User: How can a lysine-rich helical minibinder grip a site made of small hydrophobic side chains, glycines and exposed backbone, flanked by arginines and an acidic tail? The target is an RNA-binding S4 domain-containing protein from Paracoccus.

Target sequence: MVETIRLDRWLCHARVFKTRSLAADRIAAGGIRVNGVPCRKPGQELRPGDVVTAAVPGGVRSLRMRAPGARRGPPAEARLLYDDLDAPAGDGAPAAPWPDEDED

Starting binder: QSLRFKKAFRTIFFFLDLPSEEAKRIYKLFRKNLSPKDKKRMARKVDKLFESGSISKDSMKKILIEFLKEVKKEKKKKKQ

Computed backbone of the complex, before any changes:
């Protein structure tokens, strides 16, 4: 049985937002998707494997939840709570979700 | 600067939930027709919405419409 956690709490534990209140505000404003679907419910349950997409300053982040976390800990602890789907997975180039980037 | 513009556009698209092909078409239109000044201005407007907390589908739509108008102006200039 896998543990679940409220979306707003997890976003805070994962350090996507500084506070749970800010996370709740951004969820209500339409800045969060769960598994590709816009979610406006701060209390939406997340479980391991769910994909959270969040609009933050500087862009959009896509994170696959690994664990709920016990608390909002330091950054190294927070990074254990998800797989960062936008980060290079050892190949160096991020998978751009965008239309063709014309190099040169 | 080019990366900052690209990220700002993606944020607008994210809130508007546009189909991927439509987003690609509009992105290319903006990249081709917006001046560097306008690309920076668009990015600043998106940043300010985050700073003020005025993020919404409506506020992002207003930004998109504003810069579609700028593209229209630029295309008129090129036709003349």
């Amino acid at each position: 049985m896998v543990e679940t956690i409220r979306l707003d709490r997890w976003l805070c534990h994962a350090r996507v937002f500084k506070t749970r209140s800010l996370a709740a505000d951004r969820i209500a404003a339409g800045g969060i998707r769960v598994n590709g679907v816009p979610c406006r419910k701060p209390g939406q349950e997340l479980r391991p494997g769910d994909v959270v997409t969040a609009a933050v300053p500087g862009g959009v982040r896509s994170l696959r939840m690994r664990a709920p976390g016990a608390r909002r800990g330091p950054p190294a602890e927070a990074r254990l709570l998800y797989d960062d789907l936008d980060a290079p997975a050892g190949d160096g180039a991020p998978a751009a979700p965008w239309p063709d980037e014309d190099e040169d | 600067q080019s990366l900052r513009f690209k990220k700002a556009f993606r944020t607008i698209f994210f809130f508007l939930d546009l189909p991927s092909e439509e987003a690609k078409r509009i992105y290319k239109l903006f990249r081709k027709n917006l001046s560097p000044k306008d690309k920076k201005r668009m990015a600043r407007k998106v940043d300010k919405l985050f700073e003020s907390g005025s993020i919404s589908k409506d506020s992002m739509k207003k930004i998109l419409i504003e810069f579609l108008k700028e593209v229209k102006k630029e295309k008129k200039k090129k036709k003349q």

Reply: It has to cover nonpolar surface while accommodating both kinds of charge. The structures and binding effects here are a prediction model's plausible guesses, with no measurement behind them.

User: The first candidate mutates the binder with A23E and K24E in helix 2 and S56N in a loop. Ala23 grazes target Trp98, Lys24 rests on target Pro99, and Ser56 brushes target Ala29.

Reply: It outperforms the start in silico and becomes the incumbent, the design that further mutations build on. Glu23 packs against target Trp98, Glu24 loses contact, and Asn56 stays marginal. Closer packing on the tryptophan may help, but no mutation is isolated.

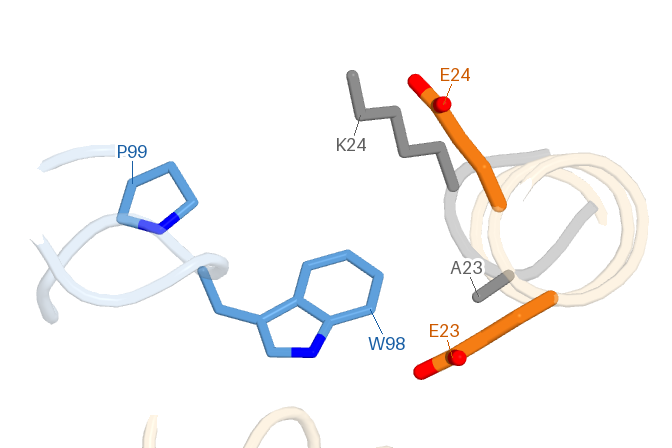
K24E and A23E beside target Trp98 and Pro99, with old side chains gray, new ones orange and target residues blue. These views use one predicted model apiece and draw its polar contacts as dashes; the text follows the consensus of the predictions, so the two can differ.

User: What about E24K, reverting a glutamate with no lasting contact?

Reply: The reversion outperforms in silico and is carried forward. Lys24 lies against target Trp98 and Pro99. Its long chain probably suits those rings, and its charge the acidic tail.

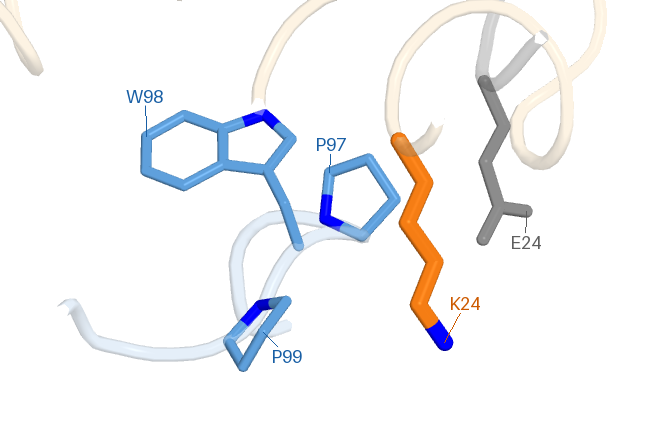
E24K beside target Pro97, Trp98 and Pro99.

User: Next come F15Y, S20D, E23A and E74R. Phe15 in helix 1 covers target Gly30, Gly31 and Ala55. Ser20 grazes target Pro97, Glu23 meets target Pro97 and Trp98, and Glu74 is outside the interface.

Reply: This candidate underperforms in silico. Tyr15 keeps the same partners, Asp20 leans on target Pro97, Ala23 retains only target Trp98, and Arg74 stays free. The similar contacts leave the cause unclear.

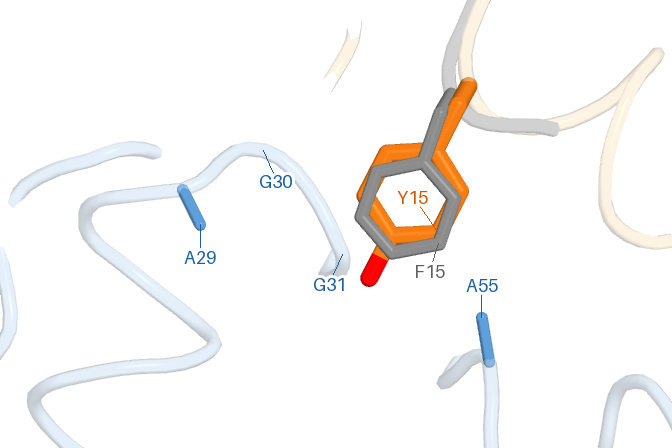
F15Y beside target Gly30, Gly31 and Ala55.

User: And K7G, E23A and K28R? Lys7 in helix 1 skims target Gly58 and Gly59, Glu23 sits on the tail, and Lys28 in helix 2 touches target Pro99.

Reply: They underperform heavily in silico. Ala23 and Arg28 hold no contact, and binder Tyr27 leaves target Trp98. A looser tail may outweigh a new hydrogen bond from binder Thr11 to the backbone of target Gly59.

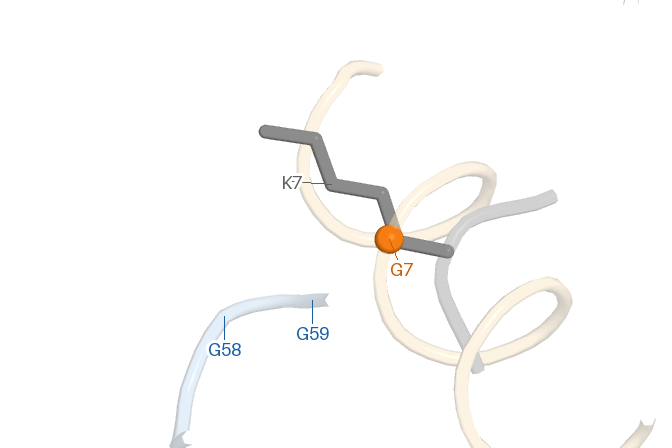
K7G beside target Gly58 and Gly59.

User: How do S2R, D17Y and E23Y fare? Ser2 is free, loop residue Asp17 forms a salt bridge with target Arg33, and Glu23 meets the tail.

Reply: In silico they underperform by a wide margin. Tyr17 contacts target Arg33 and Pro38, and Tyr23 target Trp98 and Pro99, while binder Phe9 and Lys24 leave that tryptophan. Losing the charge pair plausibly contributes.

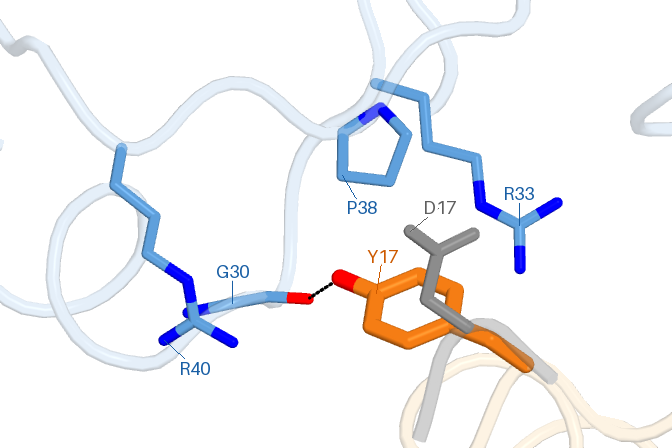
D17Y beside target Arg33 and Pro38.

User: Consider K7R, F14Y, D17Q and K28L. Phe14 in helix 1 nestles among target Gly31, Ile32, Arg33, Thr53, Ala55 and Val60, with a backbone hydrogen bond to that arginine. Lys7 skims the glycines, Asp17 makes the salt bridge, and Lys28 meets target Pro99.

Reply: The set underperforms severely in silico, and the binder cannot be placed reliably. Burying a hydroxyl or removing the salt bridge could be responsible.

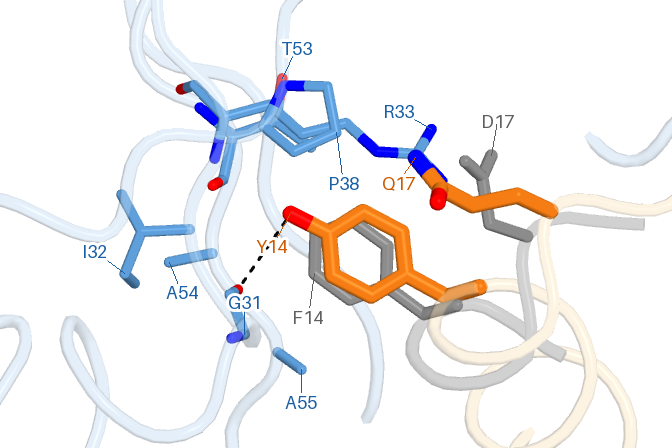
F14Y and D17Q beside target Gly31, Arg33, Thr53 and Ala55.

User: What of K6E, F14M, E23K and R31Q? Lys6 in helix 1 pairs with target Asp100, and Arg31 in helix 2 touches target Glu101. Phe14 covers the target's strands, and Glu23 its tail.

Reply: This candidate greatly underperforms in silico, and the binder shifts position. Met14 keeps most of the ring's partners, but Glu6 and Gln31 disengage, and Lys23 approaches the likewise positive target Arg33. Poorer charge matching is a likely contributor.

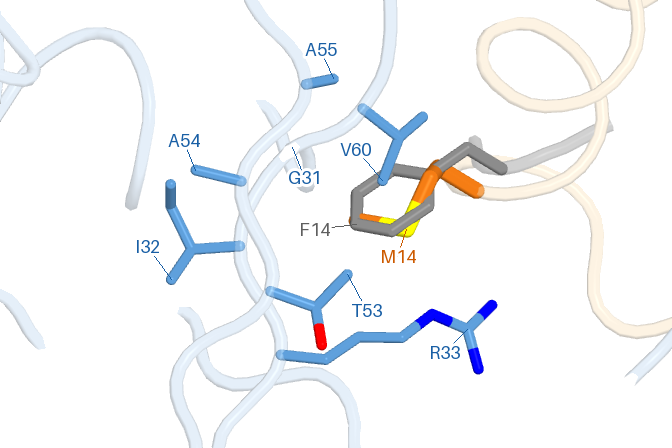
F14M beside target Ile32, Arg33, Thr53 and Val60.

User: What does E23A do alone, trimming the side chain on target Pro97 and Trp98?

Reply: It underperforms sharply in silico. Ala23 loses the tail, and binder Arg10 comes off target Val60. In this incumbent, glutamate's reach seems to support the surrounding packing.

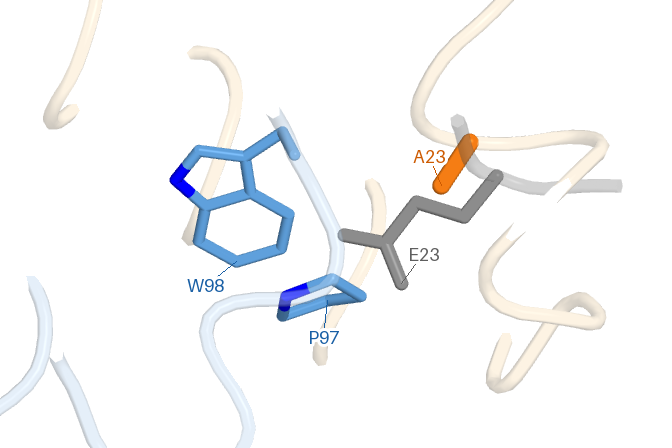
E23A beside target Pro97 and Trp98.

User: Take R10L, F14Y and K28R. Arg10 in helix 1 spans target Val60 and Trp98, Phe14 covers the strands, and Lys28 touches target Pro99.

Reply: They underperform badly in silico, with no dependable binding arrangement. Both candidates containing F14Y end this way, which casts suspicion on the hydroxyl without isolating it.

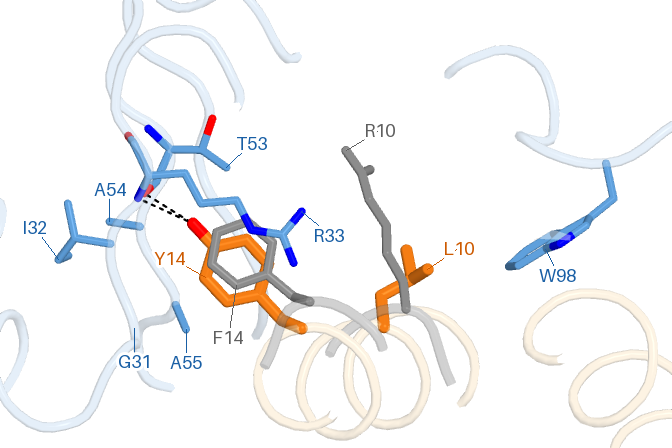
F14Y and R10L beside target Arg33, Thr53, Ala55 and Trp98.

User: And R10K, with M60L and K79A in helix 4? Only Arg10 has lasting partners, target Val60 and Trp98.

Reply: This combination underperforms in silico. Lys10 merely grazes target Val60, and binder Glu23, Lys24 and Lys28 each lose some tail packing. Arginine's flat guanidinium group may offer something that charge alone does not.

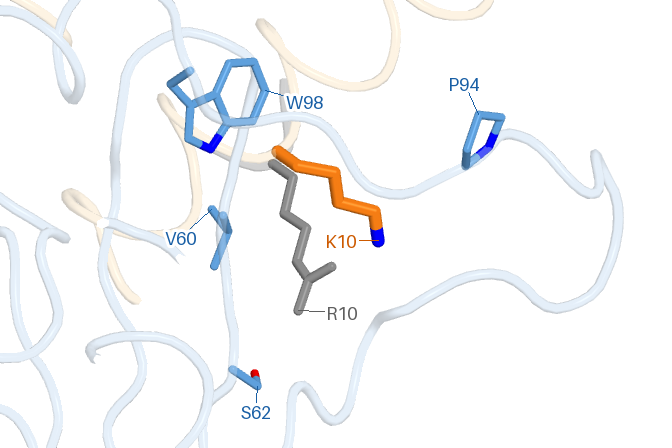
R10K beside target Val60 and Trp98.

User: How about K7G alone, where lysine skims target Gly58 and Gly59?

Reply: In silico it underperforms the incumbent. Gly7 still skims both, binder Phe50 gains target Arg26, and binder Lys28 loses target Pro99. Glycine may weaken the helix in this setting, though the contacts give no clear explanation.

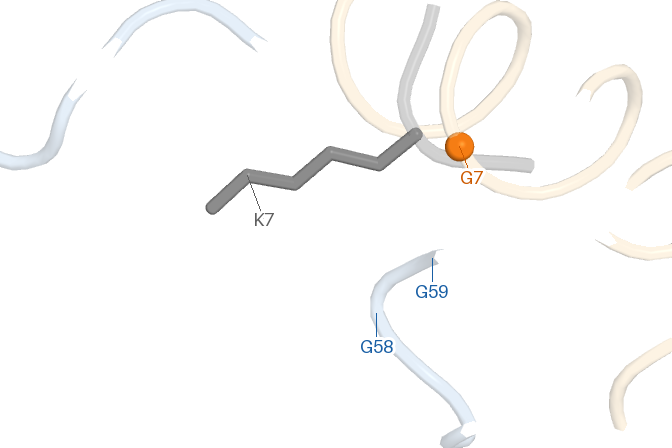
K7G beside target Gly58 and Gly59.

User: What happens with T11W? Thr11 in helix 1 lightly touches target Ala55, Gly59 and Val60.

Reply: It underperforms drastically in silico, leaving the binder's placement uncertain. An indole is probably too large for the gap between helix and target.

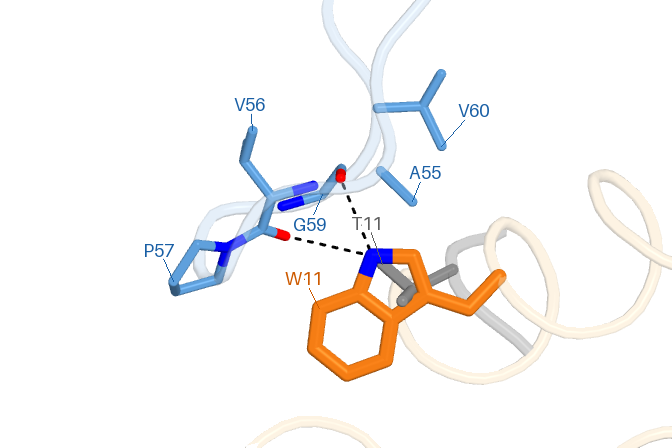
T11W beside target Ala55, Gly59 and Val60.

User: Next are Y27S, I55W, N56I and K57Y. Tyr27 in helix 2 lies on target Trp98, loop residue Ile55 meets target Arg26, and Asn56 and Lys57 brush target Ala29.

Reply: The candidate underperforms by far in silico and yields no trustworthy complex. Lost aromatic packing and a crowded loop are both possible causes.

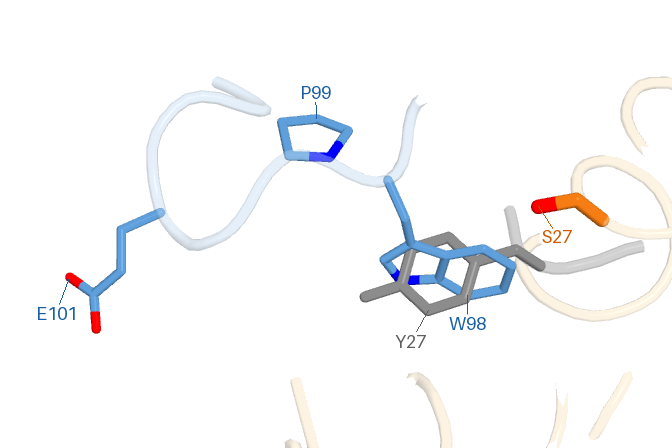
Y27S beside target Trp98, Pro99 and Glu101.

User: And F9K, R10W, K28W and K32H? Phe9 and Arg10 both contact target Trp98, Lys28 meets target Pro99, and Lys32 grazes target Asp104.

Reply: Together they underperform steeply in silico. With no settled orientation, new contacts are unknown, but removing one ring and adding bulky ones may spoil the tail's resting place.

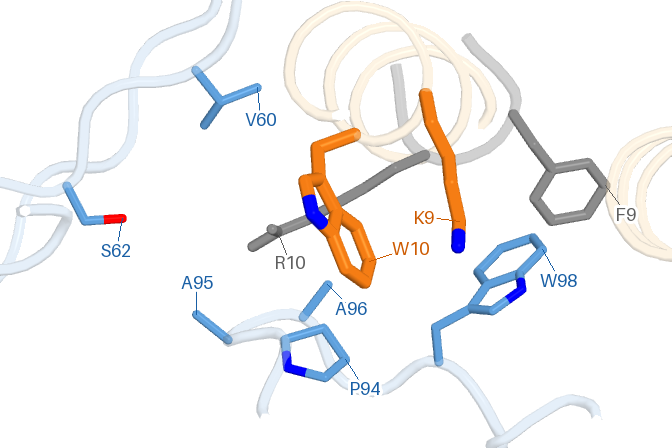
R10W and F9K beside target Val60 and Trp98.

User: What about F50L? Phe50 in helix 3 covers target Ala55, Val56 and Pro57.

Reply: Leucine underperforms greatly in silico, and no reliable docking emerges. Hydrophobicity alone appears insufficient, so this patch may need the broad, flat ring.

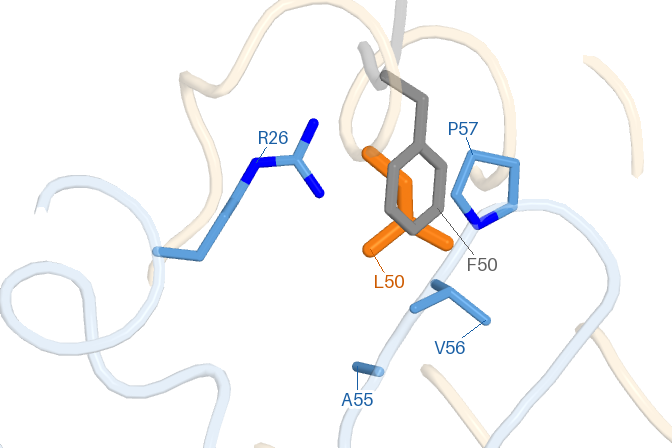
F50L beside target Arg26, Ala55, Val56 and Pro57.

User: Consider K7G, T11V, F13A and K45M. Lys7 and Thr11 skim the region around target Gly59, Phe13 in helix 1 grazes target Arg33, and Lys45 in helix 3 is free.

Reply: This candidate outperforms in silico and becomes the incumbent. Val11 packs against target Gly59, Gly7 stays marginal, and Ala13 and Met45 have no lasting partners. Binder Phe9, Glu23 and Lys28 lose some tail packing. Valine, threonine's nonpolar counterpart in shape, may suit the narrow gap, but its effect is not isolated. Since K7G alone underperforms, its companions apparently offset or change its effect.

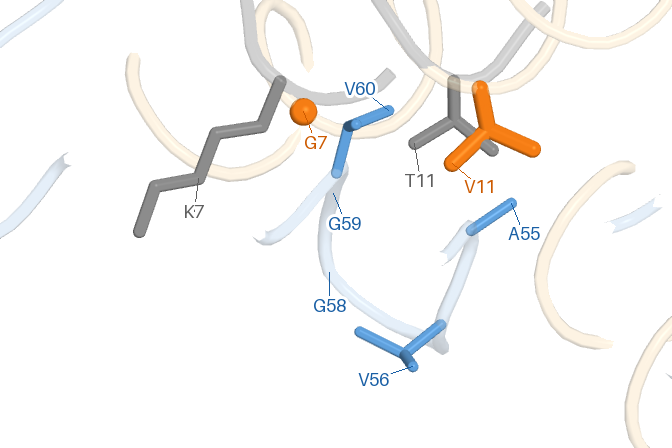
T11V and K7G beside target Gly58, Gly59 and Val60.

User: How do K6L, E23A and P36S fare? Lys6 touches target Trp98 and pairs with target Asp100, Glu23 now only grazes that tryptophan, and Pro36 in helix 3 is free.

Reply: They roughly tie in silico, so the incumbent stays. Leu6 contacts target Trp98 and Pro99, and binder Ala23 and Phe9 settle on the tryptophan, while binder Arg10 leaves target Val60. Added packing may balance the lost salt bridge, and the cost of E23A seems to depend on its surroundings.

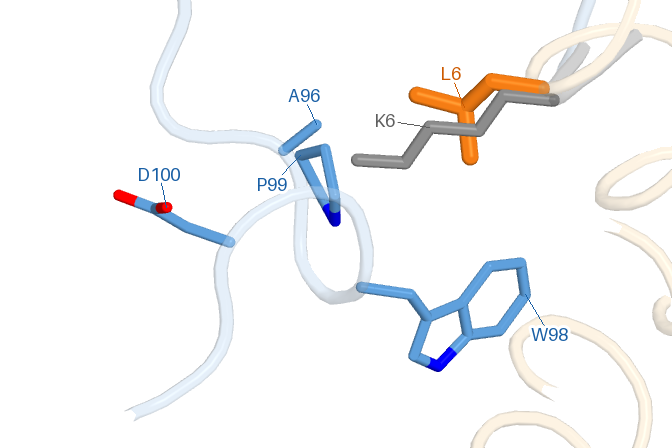
K6L beside target Trp98, Pro99 and Asp100.

User: Which design is best overall?

Reply: The incumbent carrying K7G, T11V, F13A, A23E, K45M and S56N. It far outperforms the start in silico, with a confidently predicted interface.

Final binder: QSLRFKGAFRVIAFFLDLPSEEEKRIYKLFRKNLSPKDKKRMARMVDKLFESGSINKDSMKKILIEFLKEVKKEKKKKKQ

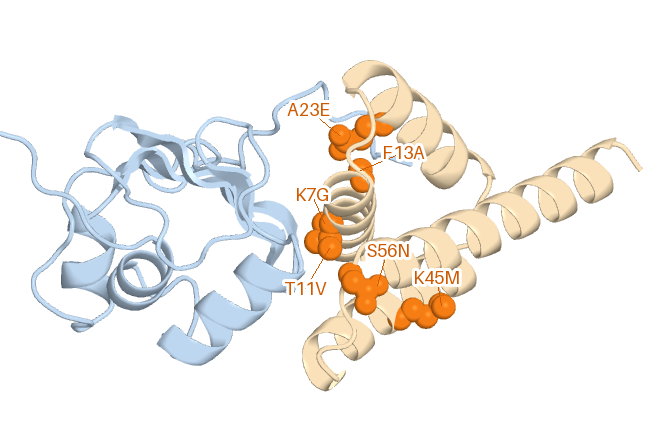
The whole final complex, with the target pale blue, the binder pale orange and side chains that differ from the start as orange spheres.

User: What does this target want from a binder?

Reply: The predictions favor flat, nonpolar rings on its small residues: binder Phe14 across the strands, Phe15 over target Gly30 and Gly31, and Phe50 on target Ala55 to Pro57. They also favor a compact side chain at binder position 11, and Asp17 opposite target Arg33.

Along the tail, they favor surrounding target Trp98 with long or aromatic side chains, here binder Lys6, Arg10, Lys24 and Tyr27. Binder Lys6 also pairs with target Asp100, and binder Arg31 hydrogen-bonds to the backbone of target Glu101.

Single mutations argue against tryptophan at binder position 11, leucine at 50 and glutamate at 24, while glycine at 7 and alanine at 23 depend on context. Hydroxyls on binder Phe14 or Phe15 and replacements for binder Arg10 or Asp17 also look unfavorable, though those predictions come only from combined mutations.